# A minibinder on the helix and loops of a DUF3168 protein

The surface covered by this binder consists of one face of a helix and nearby loops, where lysine, arginine and glutamate side chains lie beside a few nonpolar ones. It belongs to a DUF3168 domain-containing protein from Actinomyces sp.

Target sequence: MNAITQTRKLVQSRLREAELRAVDYEPDRLSTPQVVIGAGSPYLQQGETFSTDTLNLRLVCIAQNGPDYQVQRDIDEMIIKVTDVLAGIPQVQTYQVNAPMTLVAENFTAPAVEITTTITIERT

Starting binder, 66 residues: SRKPIELDGVKASAEYDDDDLIIYVTSDSDEVMEKAREYVKERGIEGAFVEILDENGNYIAFRAAN

Modelled complex:
Amino acid sequence: MNAITQTRKLVQSRLREAELRAVDYEPDRLSTPQVVIGAGSPYLQQGETFSTDTLNLRLVCIAQNGPDYQVQRDIDEMIIKVTDVLAGIPQVQTYQVNAPMTLVAENFTAPAVEITTTITIERT
Amino acid sequence: SRKPIELDGVKASAEYDDDDLIIYVTSDSDEVMEKAREYVKERGIEGAFVEILDENGNYIAFRAAN
Repeated sequence: MNAITQTRKLVQSRLREAELRAVDYEPDRLSTPQVVIGAGSPYLQQGETFSTDTLNLRLVCIAQNGPDYQVQRDIDEMIIKVTDVLAGIPQVQTYQVNAPMTLVAENFTAPAVEITTTITIERT
Repeated sequence: SRKPIELDGVKASAEYDDDDLIIYVTSDSDEVMEKAREYVKERGIEGAFVEILDENGNYIAFRAAN
């Protein structure tokens, strides 16, 4: 198993341990709340040291629809939970929480927030 | 694919998602969760979780079983 896959699985496992439904390209997009683990942009960069690279992941945190005040609370709670998980992973360098948004897809809409994270990975 | 499991009288199924065991139930009562956690503990399974579904199979909630 390569270092990119290992890192994505580590993040997924830690989110699941925090009782968040975390998927890595789940076809069922109707499940809420959940966190979808995606590739960041840029996805992989050469690291600052000889034997490391930087992996950028995009975590799309999708909340359950509901009244505006409850959605705001739920989004903020997901932000805290996800960033707490990331803060507990030593390989995570930084994270950034983008502005909450409405995710629009062909079959549904849902409140969401993107959290991007930069993670150090070891080559070999 | 999901396969039925013996969960002490609770209707349940399970499957592996890579190294994680996912147990599917239709209730998150304290009794159901205790049985799921005991099932996992008795078998020495690490990385186990419970997904709660409604009667139509739609996702409701996700819990840790360890």

Every structure here is a prediction, and all statements about binding are inferred from those structures without any measurement.

The target's helix presents Lys9, Gln12, Ser13, Arg16 and Glu17, followed by Glu19, Leu20 and Arg21 in a loop. The binder meets this surface mainly with its strands. Each design makes replacements in the binder and is compared with the parent sequence, the best one so far.

## The loop around the target's Arg21

Design 1 changes arginine 37 to glutamate and tyrosine 59 to glutamate, and predicted binding is weaker. Position 37, in the binder's helix, makes no steady contact either way. The loop residue Tyr59 lies against the target's Arg21, Ser31 and Thr32. Glu59 gains a salt bridge to Arg21 and a hydrogen bond to Ser31 but loses Thr32, so polar bonds may be a poor trade for a ring.

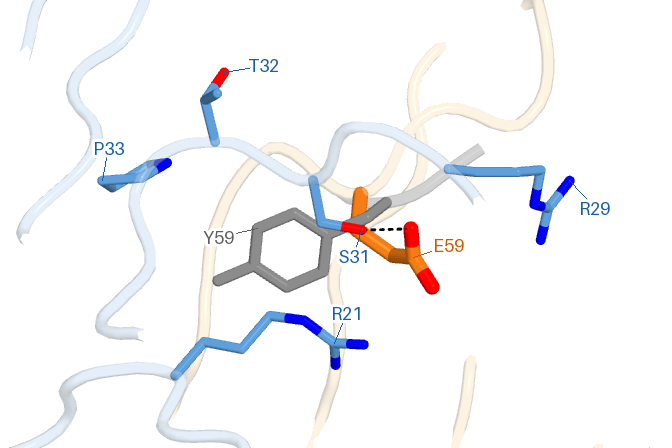
Tyrosine 59 to glutamate, with the old side chain gray, the new one orange, and the target's Arg21, Ser31 and Thr32 blue. Each close-up shows one of several predicted models, with close polar atoms joined by dashes; the text counts only contacts that most of the models share.

Design 2, phenylalanine 49 to methionine with phenylalanine 62 to tyrosine, is predicted to diminish binding sharply. In the parent, Phe49 on strand 3 rests on the target's Arg16, while Phe62 on strand 4 spans Arg16, Glu19, Leu20 and Arg21. The variant cannot be placed reliably, and either the lost ring or the added hydroxyl could be responsible.

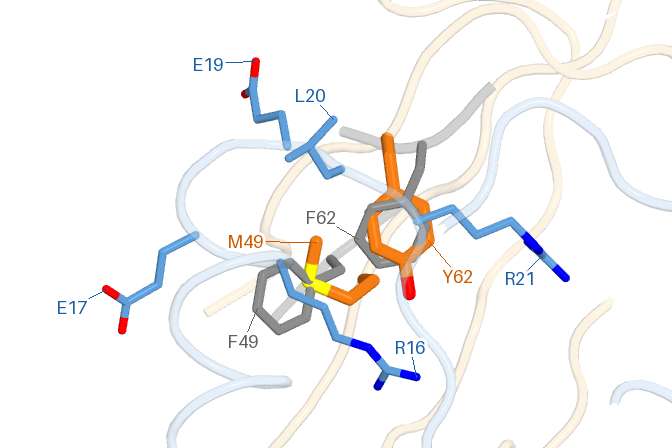
Phenylalanine 49 to methionine and phenylalanine 62 to tyrosine, near the target's Arg16 and Leu20.

Design 3 takes phenylalanine 62 to glutamate alone and is far inferior by the score. No dependable complex emerges. Although two target arginines are close, a carboxylate probably cannot substitute for a ring covering Leu20 and the hydrocarbon stems of its charged neighbors.

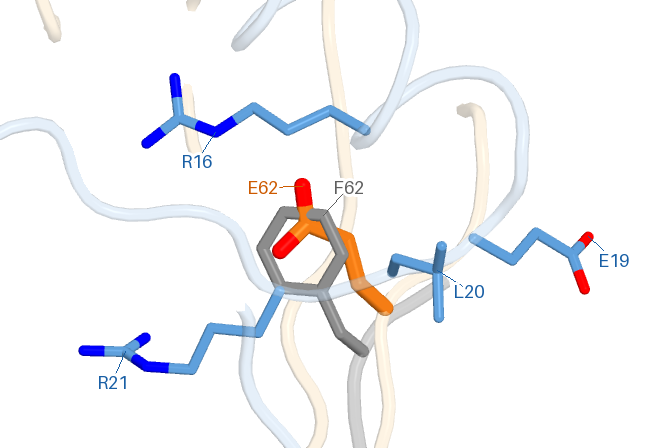
Phenylalanine 62 to glutamate, beside the target's Arg16, Glu19, Leu20 and Arg21.

## The charged face of the target helix

Design 4 pairs aspartate 18 to glutamate with arginine 63 to histidine, which is computed to be unfavorable. The binder's Asp18, in a loop, forms a salt bridge with the target's Lys9, and Arg63 on strand 4 only grazes the target's Glu19. The variant's position is uncertain, so its contacts offer no explanation.

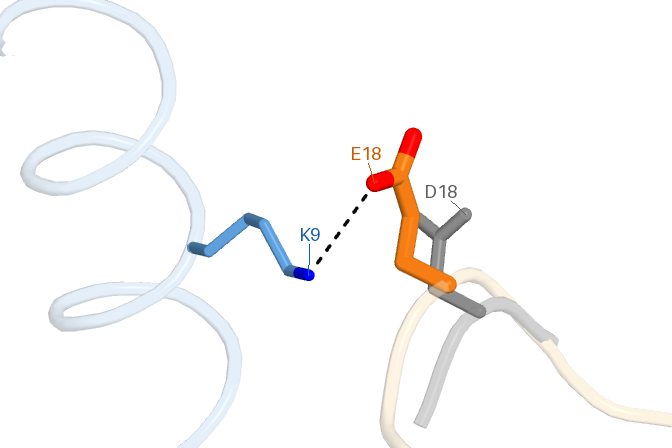
Aspartate 18 to glutamate, near the target's Lys9.

Design 5 changes aspartate 20 to leucine and arginine 63 to phenylalanine, and predicted binding is much weaker. The binder's Asp20, on strand 2, pairs with the target's Arg16. Both replacements remove a charge facing an opposite one, which may be why the model finds no convincing arrangement.

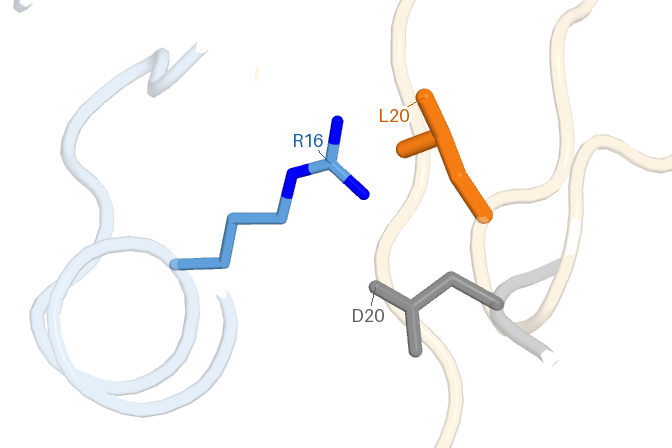
Aspartate 20 to leucine, near the target's Arg16.

In design 6, aspartate 20 to asparagine and phenylalanine 62 to methionine are computed to be strongly unfavorable. Asparagine keeps aspartate's shape without its charge, and methionine is nonpolar but lacks a flat face. Two contacts with the target's Arg16 change at once, and the binder's placement becomes unreliable.

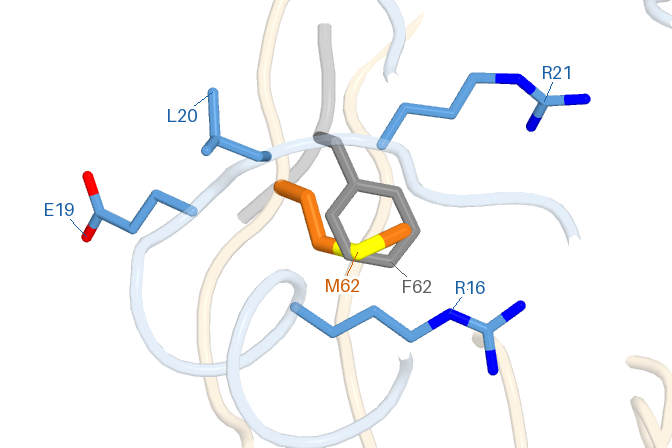
Phenylalanine 62 to methionine, beside the target's Arg16, Glu19, Leu20 and Arg21.

## Strands 3 and 4 and the loop between them

Design 7, phenylalanine 49 to tyrosine with alanine 64 to proline, is predicted to boost binding. Tyr49 keeps a ring against the target's Arg16. Proline has no backbone NH, and the hydrogen bond from Ala64 to the target's Glu19 gives way to packing against Glu17 and Glu19. The binder's Arg63 gains a salt bridge to Glu19, while Tyr59 leaves Ser31 and Thr32. The binder may settle more snugly, though neither replacement can be credited alone. Both enter the parent sequence.

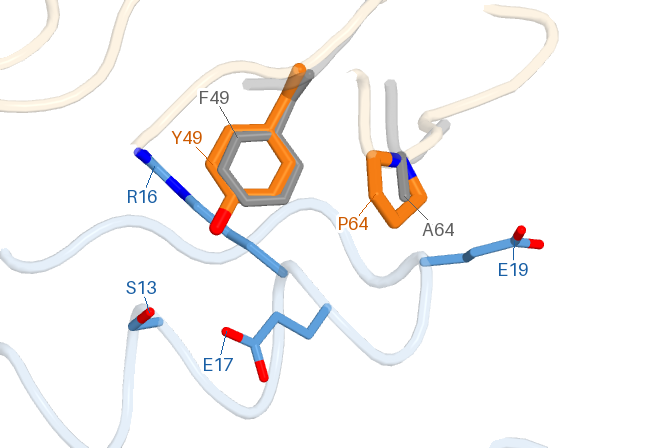
Alanine 64 to proline and phenylalanine 49 to tyrosine, with the target's Arg16, Glu17 and Glu19.

With tyrosine 59 to phenylalanine, design 8 is superior by the score. Both rings lie against the target's Arg21 and Pro33, so the contacts alone do not explain the gain. Plausibly, this spot suits a ring with no hydroxyl to keep hydrated. Phe59 is carried forward.

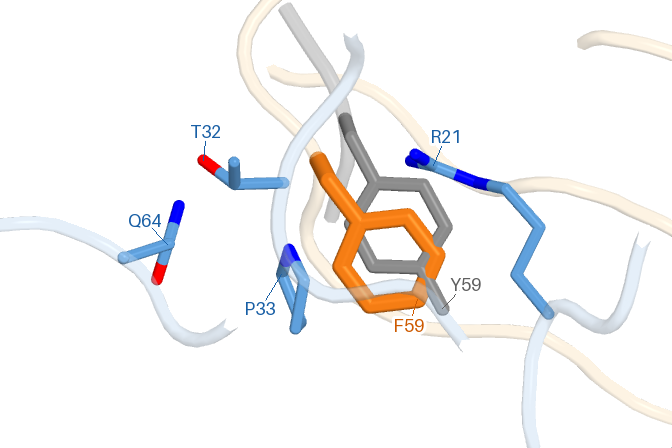
Tyrosine 59 to phenylalanine, beside the target's Arg21 and Pro33.

## The acidic residues facing Lys9, Arg16 and Arg21 of the target

Design 9 combines aspartate 20 to glutamate with arginine 63 to threonine, and predicted binding is far weaker. The binder's Glu20 keeps the salt bridge to the target's Arg16 and adds a hydrogen bond to Ser13. Thr63 holds the target's Glu19 by a hydrogen bond in place of a salt bridge. The cost could lie in that lost charge pair or in the longer acid.

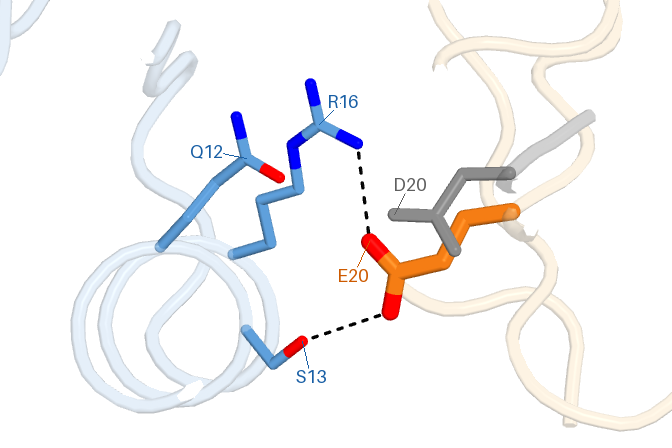
Aspartate 20 to glutamate, with the target's Ser13 and Arg16.

For design 10, glutamate 6 to aspartate and glutamate 51 to aspartate, predicted binding is stronger. Loop position 6 has no steady contact before or after. On strand 3, Asp51 keeps the salt bridge to the target's Arg21 but gives up the packing Glu51 had there, and the binder's Asp19 loses a bridge to the target's Lys9. These contacts do not account for the gain, although a shorter side chain may lose less freedom on pairing. The parent sequence takes both replacements.

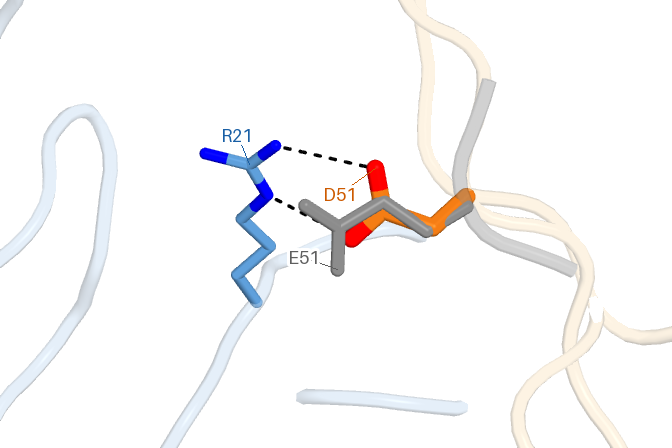
Glutamate 51 to aspartate, beside the target's Arg21.

Design 11, aspartate 20 to tryptophan with leucine 53 to histidine, is far inferior by the score. Trp20 spreads over the target's Lys9, Gln12 and Ser13 but loses the bridge to Arg16. On strand 3, His53 hydrogen-bonds to the target's Arg21, which Leu53 only brushes, and Tyr49 gains a hydrogen bond to the target's Glu17. The added contacts apparently fail to repay the lost charge pair, though His53 may carry its own cost.

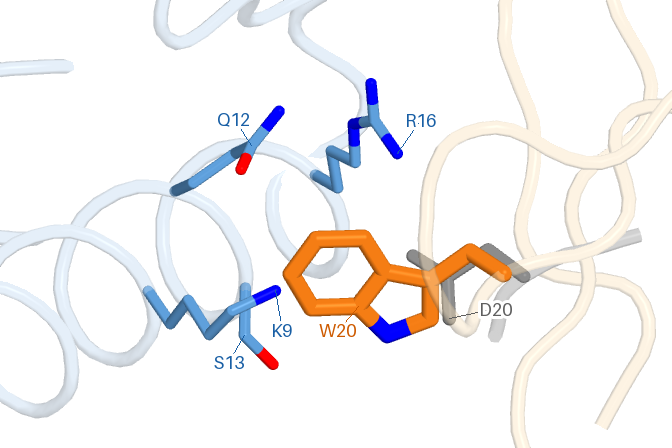
Aspartate 20 to tryptophan, with the target's Lys9, Gln12, Ser13 and Arg16.

Changing aspartate 20 to glutamine and tyrosine 49 to phenylalanine in design 12 is predicted to diminish binding greatly, and the complex is poorly defined. Both parent residues touch the target's Arg16. Since Phe49 is compatible with the starting interface, suspicion falls more on the neutral Gln20.

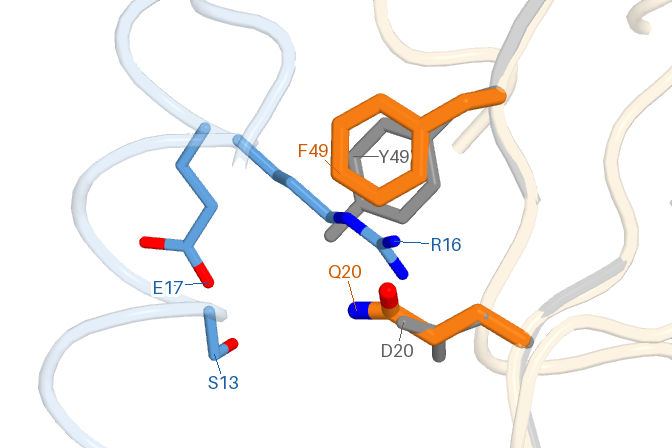
Tyrosine 49 to phenylalanine and aspartate 20 to glutamine, laid onto the parent's pose near the target's Ser13, Arg16 and Glu17.

Design 13 makes the replacements aspartate 17 to glutamate and aspartate 18 to glutamate, which are computed to be unfavorable. Position 17, on strand 1, still pairs with the target's Arg16, and position 18 with Lys9. Position 18 even escapes a close approach to the like-charged Asp24 of the target. The contacts leave the decline unexplained, but the extra flexibility may be costly.

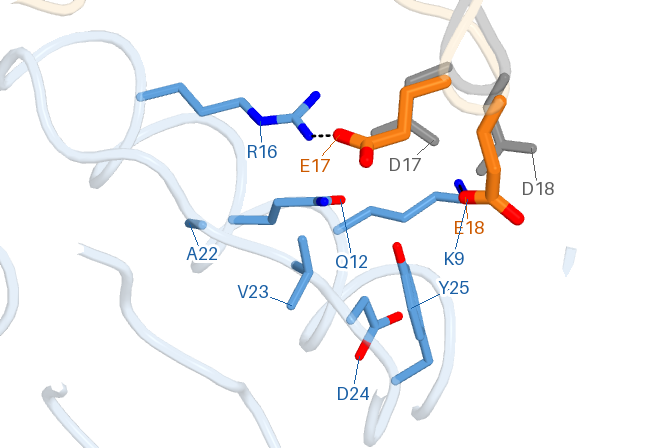
Aspartates 17 and 18 to glutamate, with the target's Lys9, Arg16 and Asp24.

## The patch from Leu20 to Pro33 of the target

Design 14 takes phenylalanine 62 to glycine, and predicted binding is much weaker, with no trustworthy placement. Deleting the side chain removes the cover over the target's Arg16, Glu19, Leu20 and Arg21, and may also loosen the binder's strand.

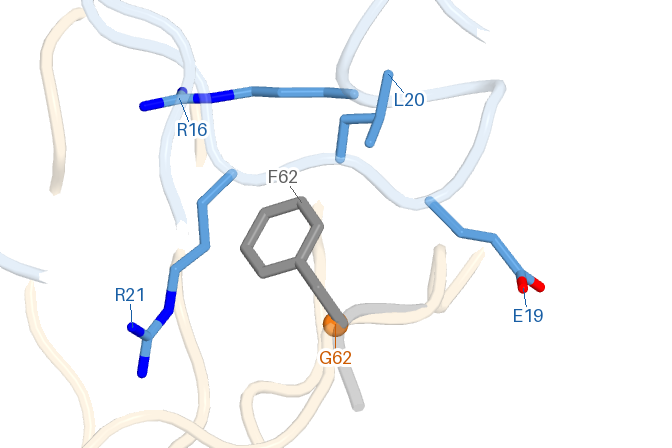
Phenylalanine 62 to glycine, laid onto the parent's pose by the target's Arg16, Glu19, Leu20 and Arg21.

Phenylalanine 59 to leucine, in design 15, is computed to be highly unfavorable. The binder no longer settles into a clear position. Leucine is nonpolar but branched, which suggests that the target's Arg21 and Pro33 favor a flat aromatic face.

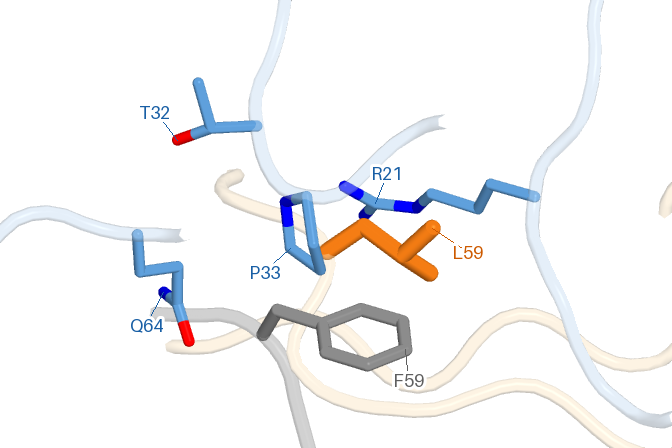
Phenylalanine 59 to leucine, laid onto the parent's pose by the target's Arg21 and Pro33.

Design 16, phenylalanine 62 to serine, is far inferior by the score and yields no credible complex. A small polar group presumably leaves the patch around the target's Leu20 uncovered.

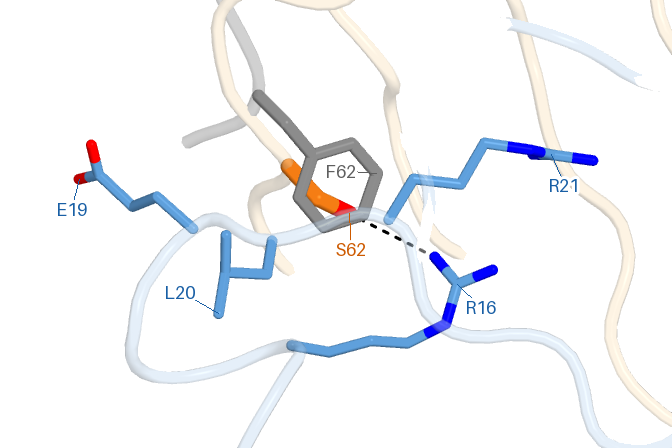
Phenylalanine 62 to serine, beside the target's Arg16, Glu19, Leu20 and Arg21.

In design 17, asparagine 58 to leucine and phenylalanine 59 to aspartate are predicted to diminish binding severely. Loop position 58 exchanges a glancing contact with the target's Gln64 for one with Leu30. Asp59 forms a salt bridge to the target's Arg21 and a hydrogen bond to Ser31 but leaves Pro33. As in design 1, an acid seems unable to stand in for the ring.

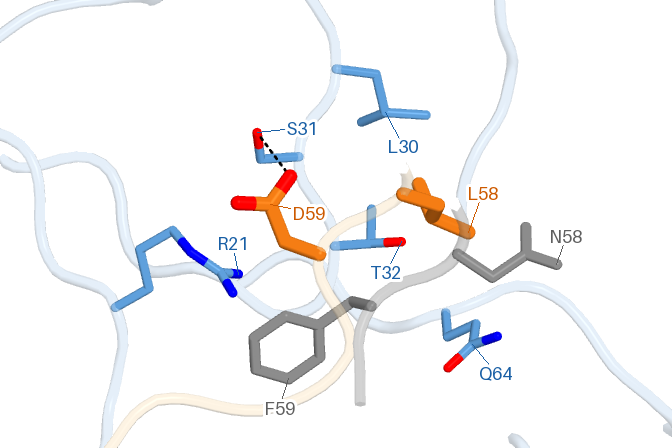
Phenylalanine 59 to aspartate and asparagine 58 to leucine, with the old binder laid onto the new pose by the target's Arg21, Leu30 and Ser31.

Design 18 changes phenylalanine 62 to tryptophan and proline 64 to valine, and predicted binding is far weaker. The variant's placement is uncertain. The larger ring may crowd the site around the target's Leu20, or valine may disturb the fit against Glu17 and Glu19.

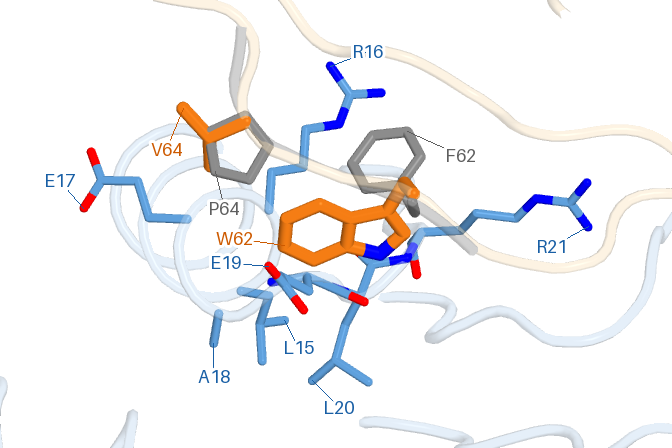
Phenylalanine 62 to tryptophan and proline 64 to valine, laid onto the parent's pose by the target's Arg16 to Arg21.

## The whole interface

The best sequence overall is design 10, carrying Asp6, Tyr49, Asp51, Phe59 and Pro64. Its predicted binding is much stronger than that of the starting binder, and its interface is modelled with confidence.

Final binder: SRKPIDLDGVKASAEYDDDDLIIYVTSDSDEVMEKAREYVKERGIEGAYVDILDENGNFIAFRPAN

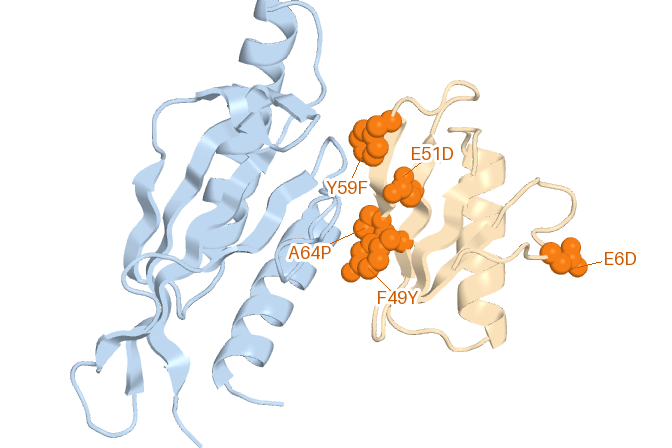
The final complex, with the target pale blue, the binder pale orange, and side chains that differ from the start as orange spheres.

The predictions favor a binder that lays aromatic rings on this surface and surrounds them with complementary charges. The clearest preferences, supported by single replacements, are Phe62 over the target's Arg16, Glu19, Leu20 and Arg21, and Phe59 against Arg21 and Pro33.

The other preferences rest on paired replacements and are less certain. They are short acids at binder positions 17 and 20 for the target's Arg16, at 18 for Lys9, and at 51 for Arg21. Tyr49 supplies another ring on the target's Arg16, Arg63 pairs with Glu19, and Pro64 fits against Glu17 and Glu19.

The predictions argue against trading either phenylalanine for a smaller or charged side chain, and against lengthening or neutralizing Asp20. On this surface, an extra hydrogen bond or salt bridge is not expected to help if it costs one of those rings.